Scientist: The target is 2,3-bisphosphoglycerate-dependent phosphoglycerate mutase from Pseudomonadota: MSGTLVLVRHGQSDWNLKNLFTGWRDPDLTELGIEEAKAGGKALADYGIKFDIAFTSVLIRAQRTCQLVLDAVGQSSLETIRDQALNERDYGDLSGLNKDDARAKWGEEQVHIWRRSYDVPPPGGESLRDTGARVWPYYLTDILPRVLSGEKVLVAAHGNSLRSLVMVLDKLTKEQILKLNLATGVPMVYKLNADSTVASKEVLGDMSGAH

The starting minibinder is: MRRDYTEEELKEIEEFREYVEKLHKKAIKKIKKLLKKKGKGEKLDEREKGVLNFFKRMFDIMVELDAFPPFVRYLR

Predicted structure:
């Protein structure tokens, strides 16, 4: 039996609350987002896990979530690697726009296509496929080998970057991944087999509240 | 298209894209070594087998979706 992989989507940020396309913009967590991250950390502490290493993106909302989780499990000084490969999907020209404003500018159908398509990027940005194309190689080279060596690894990242990974872990179809809801702050605990497939998955909380 | 990026932001975007290409090359180099090792009949350890299995599943998803990312070109 190989190690453990824990995935946590960052807590609510100011731009999530304002219904804005966030992408690579760097808003911090709201008070609710801090509470979500602390609750996820408490759930992991109650679960009884101690991590060997953490990975996160270069965006502050994910980094702060990572730190709050580590604080909660009593590992505030744990080695944490920050990497751009785990950054949120780059929304390009949509970044910073309210979803209603984007619909007004490009039409509801076009915005729907960008939001609901696996492989159609917004102007200047990434599709979900493009996001996965950087997340998967990073996972394969830098994260997966540690888990297969028996390490317990925390990854605190973003909705789309984590969904690209969950797609492979859970063997989801394109349609399933587009409907997948990852609640902010709710840990997903994966125990992997030696062949990198999932032996078990436990969700430590309620996924229905994600936004 | 029309977002006003500063010169510093444009440089960061270009550096990110260069990093992603380096990341692709790193991953493919690792996979090529394991495939060559397997093709010679050399024994892979459990971790190496696991990495190849993940790559195969990832590759199968890309084929099913007709969604080959640029880094697969380095396999040829």
């Amino acid at each position: 039996m190989s190690g453990t992989l824990v995935l946590v989507r960052h807590g609510q940020s100011d731009w999530n609350l304002k219904n804005l396309f966030t992408g690579w913009r760097d808003p911090d967590l709201t008070e609710l987002g801090i509470e979500e991250a602390k609750a996820g950390g408490k759930a992991l502490a109650d679960y009884g896990i101690k991590f060997d290493i953490a990975f996160t993106s270069v965006l502050i909302r994910a980094q702060r979530t990572c730190q709050l989780v580590l604080d909660a499990v009593g590992q505030s000084s744990l080695e944490t690697i920050r990497d751009q490969a785990l950054n949120e999907r780059d929304y390009g020209d949509l970044s910073g726009l309210n979803k209603d404003d984007a619909r007004a500018k490009w039409g509801e159908e076009q915005v729907h296509i960008w939001r609901r398509s696996y492989d159609v990027p917004p102007p200047g940005g990434e599709s979900l496929r493009d996001t996965g194309a950087r997340v998967w190689p990073y996972y394969l080279t830098d994260i997966l080998p540690r888990v297969l060596s028996g390490e317990k690894v925390l990854v605190a990242a973003h909705g789309n970057s984590l969904r690209s990974l969950v797609m492979v872990l859970d063997k989801l179809t394109k349609e399933q991944i587009l409907k997948l809801n990852l609640a902010t702050g709710v840990p997903m605990v994966y125990k992997l087999n030696a062949d990198s497939t999932v032996a078990s998955k436990e969700v430590l909380g309620d996924m229905s509240g994600a936004h | 298209m029309r977002r006003d990026y500063t010169e510093e932001e444009l440089k960061e975007i270009e550096e990110f894209r260069e990093y992603v290409e380096k990341l692709h090359k790193k991953a493919i180099k690792k996979i090529k070594k394991l495939l060559k090792k397997k093709g010679k009949g050399e024994k892979l350890d459990e971790r190496e087998k696991g990495v190849l299995n993940f790559f195969k599943r990832m590759f199968d998803i890309m084929v099913e979706l007709d969604a080959f990312p640029p880094f697969v070109r380095y396999l040829r």

All structures and binding outcomes here are computed predictions, not measurements.

The first step is V20I, in the binder's first helix, where Val20 rests against the target's Arg134. What happens?

Colleague: It brings a large predicted loss, and the binder no longer has a reliable placement on the target. Isoleucine is only one carbon larger, so space beside Arg134 may be tight, though no contacts confirm that. The starting design remains the template for the next substitution.

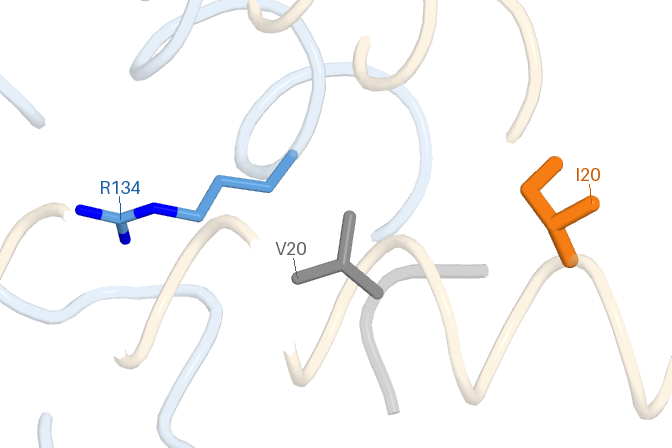
V20I near target Arg134, with the variant overlaid on the earlier pose, the old side chain gray, the new one orange and the target blue. The close-ups each come from a single predicted structure, whose polar contacts are dashed; a bond that most other predictions lack is treated as absent in the text.

Scientist: Next is M58F/F71L. Met58, in the second helix, touches target Trp136, and Phe71, in the third, lies against target Pro137.

Colleague: The predicted loss is large, so the template stays. With no trustworthy bound structure and both substitutions made together, neither can be singled out.

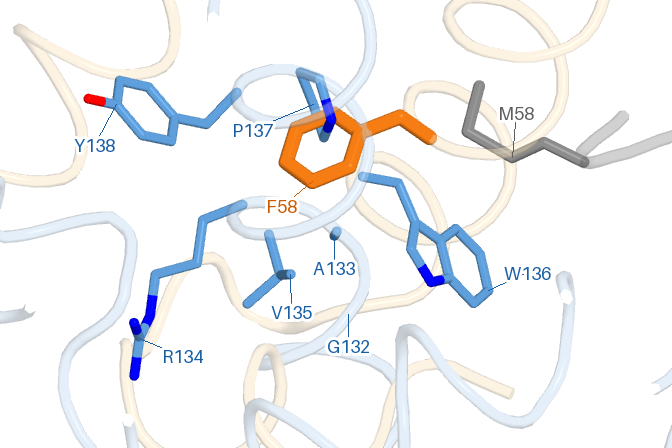
M58F overlaid on the earlier pose, near target Ala133, Trp136 and Pro137.

Scientist: What about Y19F/F54A? Tyr19, in the first helix, hydrogen-bonds to target Asp83. Phe54, in the second, sits among target Tyr139, Leu140, Leu144 and Val168, its backbone bonded to Ser196.

Colleague: That pair is dropped after a large predicted loss, with no dependable pose. Phenylalanine lacks tyrosine's hydrogen-bonding hydroxyl, and alanine cannot cover a hydrophobic patch as a ring does. Either change could be responsible.

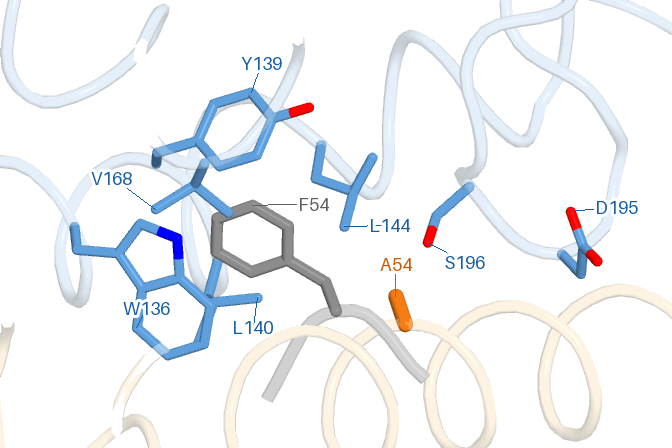
F54A with target Tyr139, Leu140, Leu144, Val168 and Ser196.

Scientist: And G50L? Gly50, in the second helix, makes a backbone hydrogen bond to target Ser196.

Colleague: A large loss is predicted, and the binder's position becomes uncertain. Having no side chain probably lets glycine approach this target loop where leucine would collide. Gly50 stays.

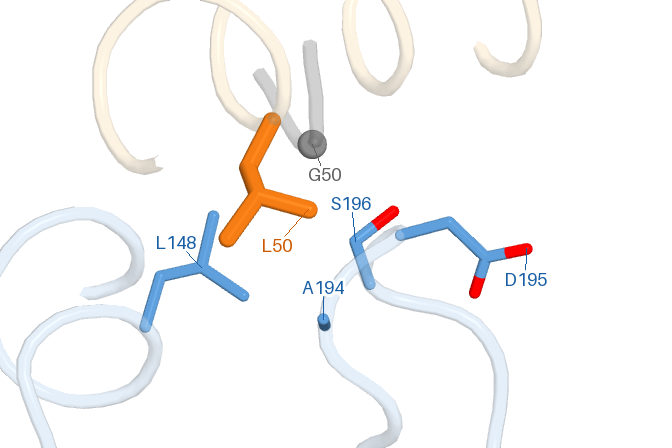
G50L beside target Leu148, Ala194, Asp195 and Ser196.

Scientist: Farther along that helix, Ile61 leans on target Val168. How does I61Q fare?

Colleague: It gives a predicted gain and becomes the template. Gln61 hydrogen-bonds to the backbone of target Met167 and Leu172. Its amide likely satisfies polar groups at the edge of the hydrophobic patch, which isoleucine cannot do.

The neighbours adjust too. Binder Arg57 adds a bond to the backbone of target Asp195, and Met62 reaches target Met167. Binder Leu65 trades its packing against Tyr118 and Lys174 for Thr173, while Ala67 leaves target Arg129.

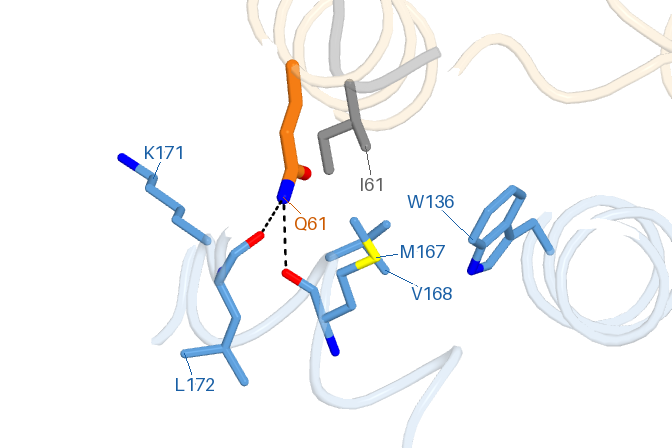
I61Q with target Met167, Val168 and Leu172.

Scientist: Now F54P/L65S, both in the second helix. Phe54 covers the patch around target Leu140, while Leu65 touches target Thr173 and bonds through its backbone to Lys174.

Colleague: The result is a large predicted loss, leaving the template as it is. Pro54 touches only target Ser196, and Ser65 has no lasting contact. The binder shifts, separating Tyr19, Leu23 and Val51 from target Gln84, Ala85 and Leu140, respectively. Both substitutions remove hydrophobic surface, and proline may also distort the helix.

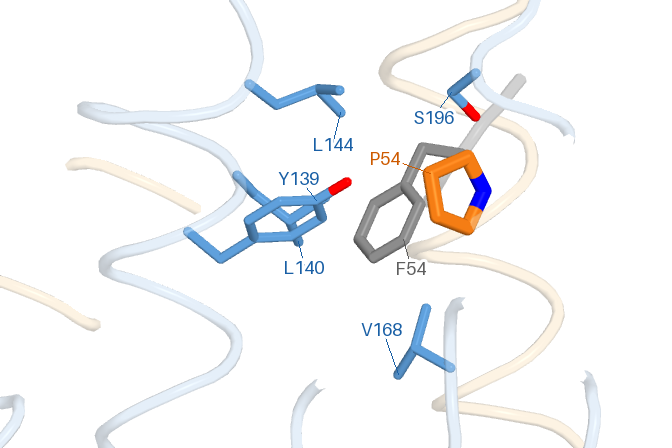
F54P with target Tyr139, Leu140, Leu144, Val168 and Ser196.

Scientist: What comes of M58F/F68M? Met58 lies against target Trp136, and Phe68, in a binder loop, only grazes target Arg129.

Colleague: There is a predicted gain, and both join Gln61 in the template. Phe58 keeps Trp136 and also reaches target Val168, while Met68 still just brushes Arg129. The backbone of binder Asp66 gains a bond to target Lys174, although Phe71 loses a contact with Trp136.

The ring plausibly fills the space between Trp136 and Val168 better than methionine, but this step does not isolate it. It does show that Phe58 can be accommodated, at least in this setting.

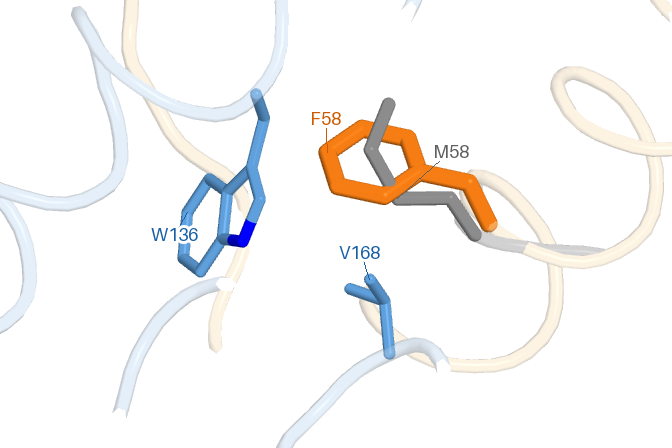
M58F with target Trp136 and Val168.

Scientist: The next step is E12L/F71L. Glu12, in the first helix, has no stable partner on the target, and Phe71 rests on target Pro137.

Colleague: A large predicted loss rules it out. Neither leucine holds a contact, and the pose shifts. Binder Met62 leaves target Met167, and the backbones of Asp66 and Ala67 lose their bonds to target Lys174 and Tyr118. Leucine may be too short to replace the ring at Pro137, though E12L could contribute.

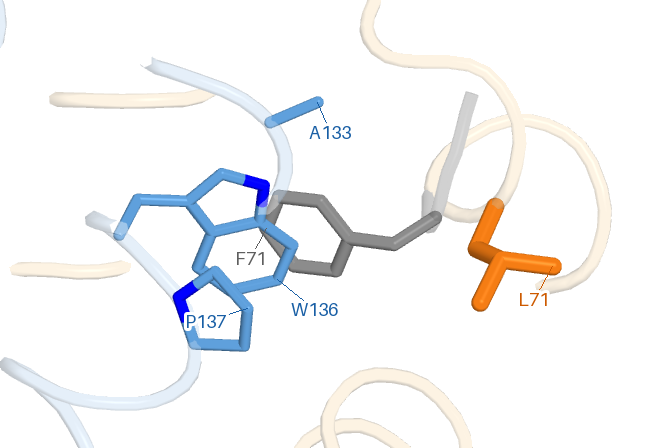
F71L near target Ala133, Trp136 and Pro137.

Scientist: And L35Y/F71L? Leu35, in the first helix, makes no persistent target contact, and Phe71 again starts on Pro137.

Colleague: This too is a large predicted loss and is discarded. Tyr35 meets target Gln84, Ala85 and Arg134, but Leu71 is disengaged. Binder Arg3, Leu65 and Ala67 also lose their packing with target Asp93, Thr173 and Lys174, respectively. The new contacts apparently fail to make up for those surrendered.

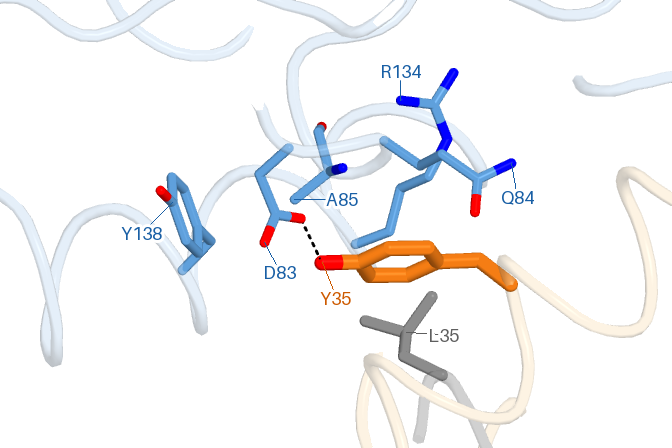
L35Y near target Gln84, Ala85 and Arg134, with the old binder overlaid on the new pose.

Scientist: How does G50L do on the current template? Gly50 now lightly brushes target Leu148, Ala194, Asp195 and Ser196.

Colleague: Once more the predicted loss is large, with no credible placement, so glycine is kept. The same result in two backgrounds strengthens the inference that there is little room here.

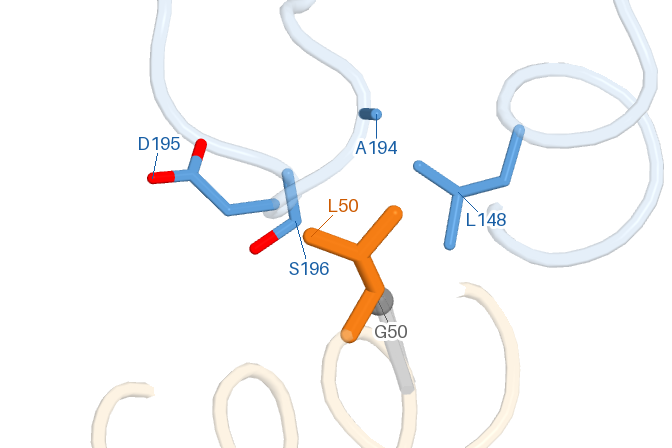
G50L overlaid on the earlier pose, beside target Leu148, Ala194, Asp195 and Ser196.

Scientist: What about L34Y? Leu34 is in the first helix, without a regular target contact.

Colleague: Predicted binding is essentially unchanged, and the template keeps leucine. Tyr34 finds no partner either, probably because it lies outside the interface.

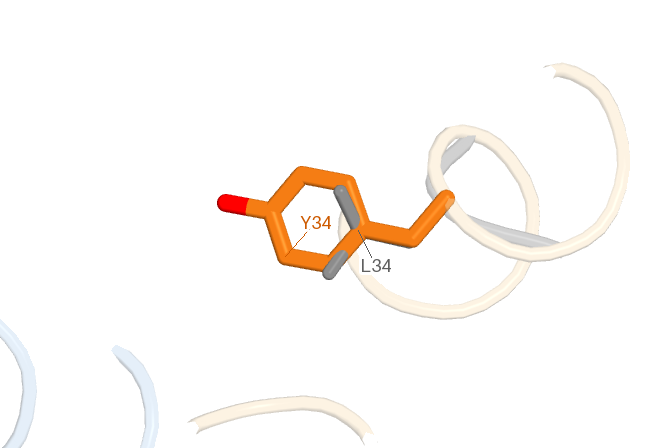
L34Y, with no target residue close enough to draw.

Scientist: Lys38, in the same helix, also lacks a stable target contact. What does K38R do?

Colleague: The prediction stays about level, so Lys38 remains. Arginine preserves the positive charge and likewise stays clear of the target, which would explain the indifference.

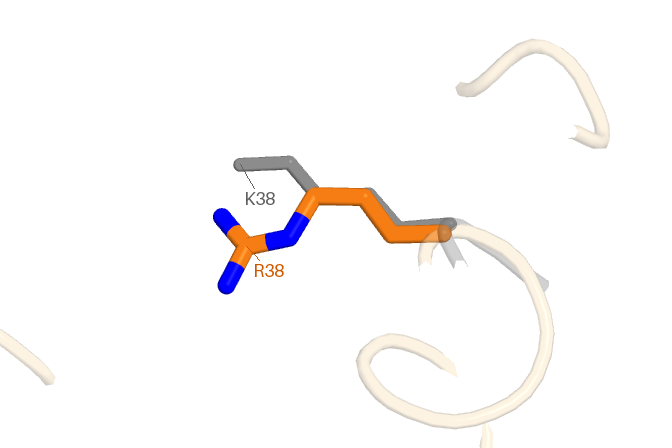
K38R, with no target residue near enough to show.

Scientist: Then Y19L. Tyr19 hydrogen-bonds to target Asp83 and lies against both Asp83 and Gln84.

Colleague: That produces a large predicted loss and no convincing complex, so Tyr19 is retained. Leucine offers neither the ring nor the hydroxyl. This single substitution suggests that the tyrosine matters, but not which feature counts, since Y19F came paired with F54A.

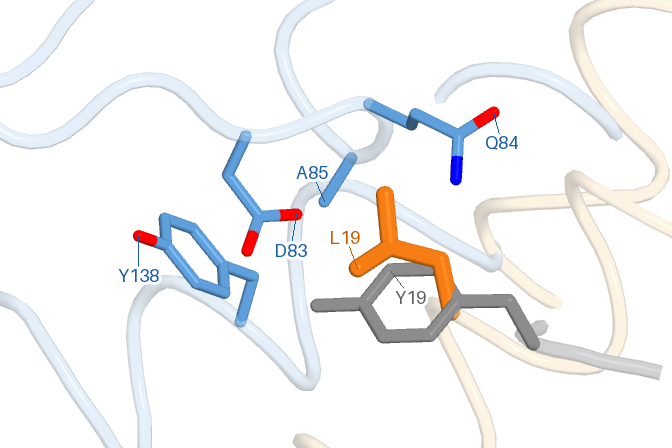
Y19L overlaid on the earlier pose, near target Asp83, Gln84, Ala85 and Tyr138.

Scientist: How about E46K/R47D, in the second helix? Glu46 skims target Ala194, and Arg47 rests against target Pro145.

Colleague: The pair is set aside with a large predicted loss. Neither new residue keeps a target contact, and the binder adopts a different pose. Aspartate may lack the reach to lie along Pro145, but both charges are reversed at once, so the cause is unresolved.

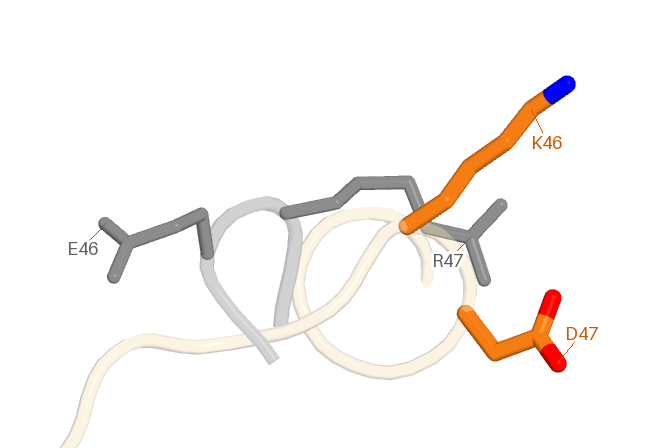
E46K/R47D, with the old binder overlaid on the new pose and no target residue close enough to draw.

Scientist: What happens with Y5F/F71L? Tyr5, in the binder's opening loop, makes glancing contact with target Asp93 and Gly124, while Phe71 sits on Pro137.

Colleague: It is a predicted loss, though milder than the other F71L pairs, and the template holds. Neither new residue stays in touch with the target, while binder Leu23 and His24 pick up Pro137, perhaps compensating in part. Every pair containing F71L loses, which casts suspicion on it, although it is never tested alone.

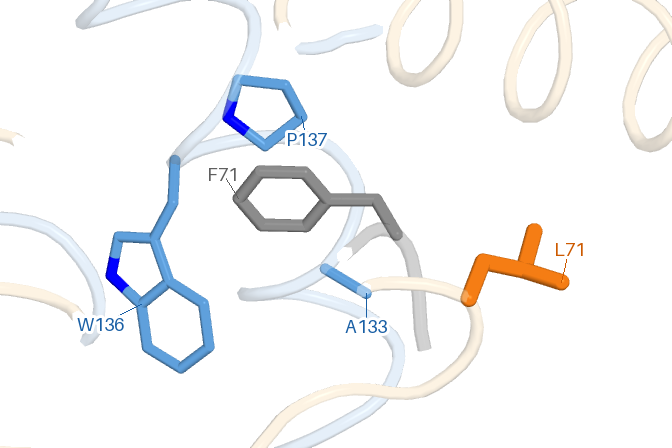
F71L with target Ala133, Trp136 and Pro137.

Scientist: And F16Y? Phe16, in the first helix, nestles against target Trp24, Gln84 and Arg134.

Colleague: Little change is predicted, so Phe16 stays. Tyr16 still touches Trp24 and Arg134 and adds a hydrogen bond to Arg134, but gives up Gln84. Binder Tyr19 and Val20 also lose packing with target Asp83 and Arg134, respectively. The new bond and the lost packing may roughly cancel.

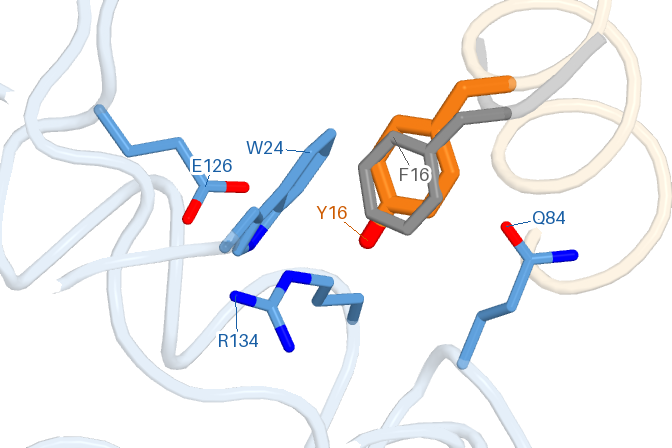
F16Y with target Trp24, Gln84, Glu126 and Arg134.

Scientist: Which design comes out best overall?

Colleague: The template carrying M58F/I61Q/F68M, which shows a large predicted gain over the start and a confidently modelled interface. Its sequence is: MRRDYTEEELKEIEEFREYVEKLHKKAIKKIKKLLKKKGKGEKLDEREKGVLNFFKRFFDQMVELDAMPPFVRYLR

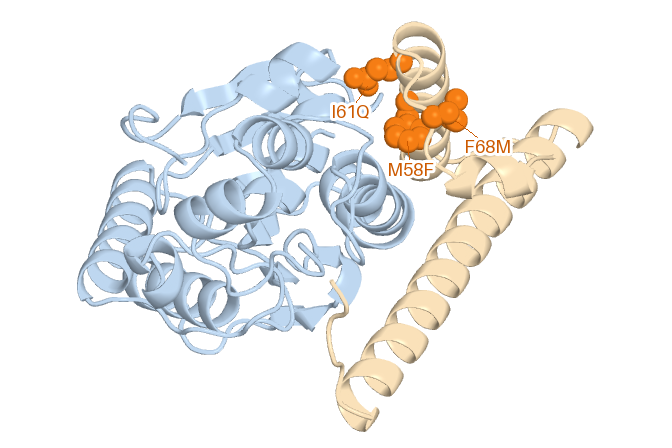
The whole final complex, with the target pale blue, the binder pale orange and the side chains of M58F/I61Q/F68M as orange spheres.

Scientist: So what does this target want from a binder?

Colleague: The predictions favor a hydrophobic centre with aromatic side chains at binder positions 54 and 58, covering target Trp136, Tyr139, Leu140, Leu144 and Val168. Binder Ile31, Val51, Phe55 and Met62 add nonpolar packing, and Phe71 appears better suited than leucine to reach target Pro137.

Around that centre, they favor polar groups with specific partners. The clearest case is Gln61, bonding to the target backbone at Met167 and Leu172. Binder Tyr19 pairs with target Asp83, while Lys26 and Arg57, both untested, engage target Asp142 and Ser196. Position 16 accepts either phenylalanine or tyrosine.

They argue against bulk at Gly50, isoleucine at 20 and leucine at 19. On the weaker evidence of paired substitutions, they also disfavor removing the rings at 54 or 71 and reversing the charges at 46 and 47. The substitutions at 34 and 38, away from the target, offer no predicted benefit.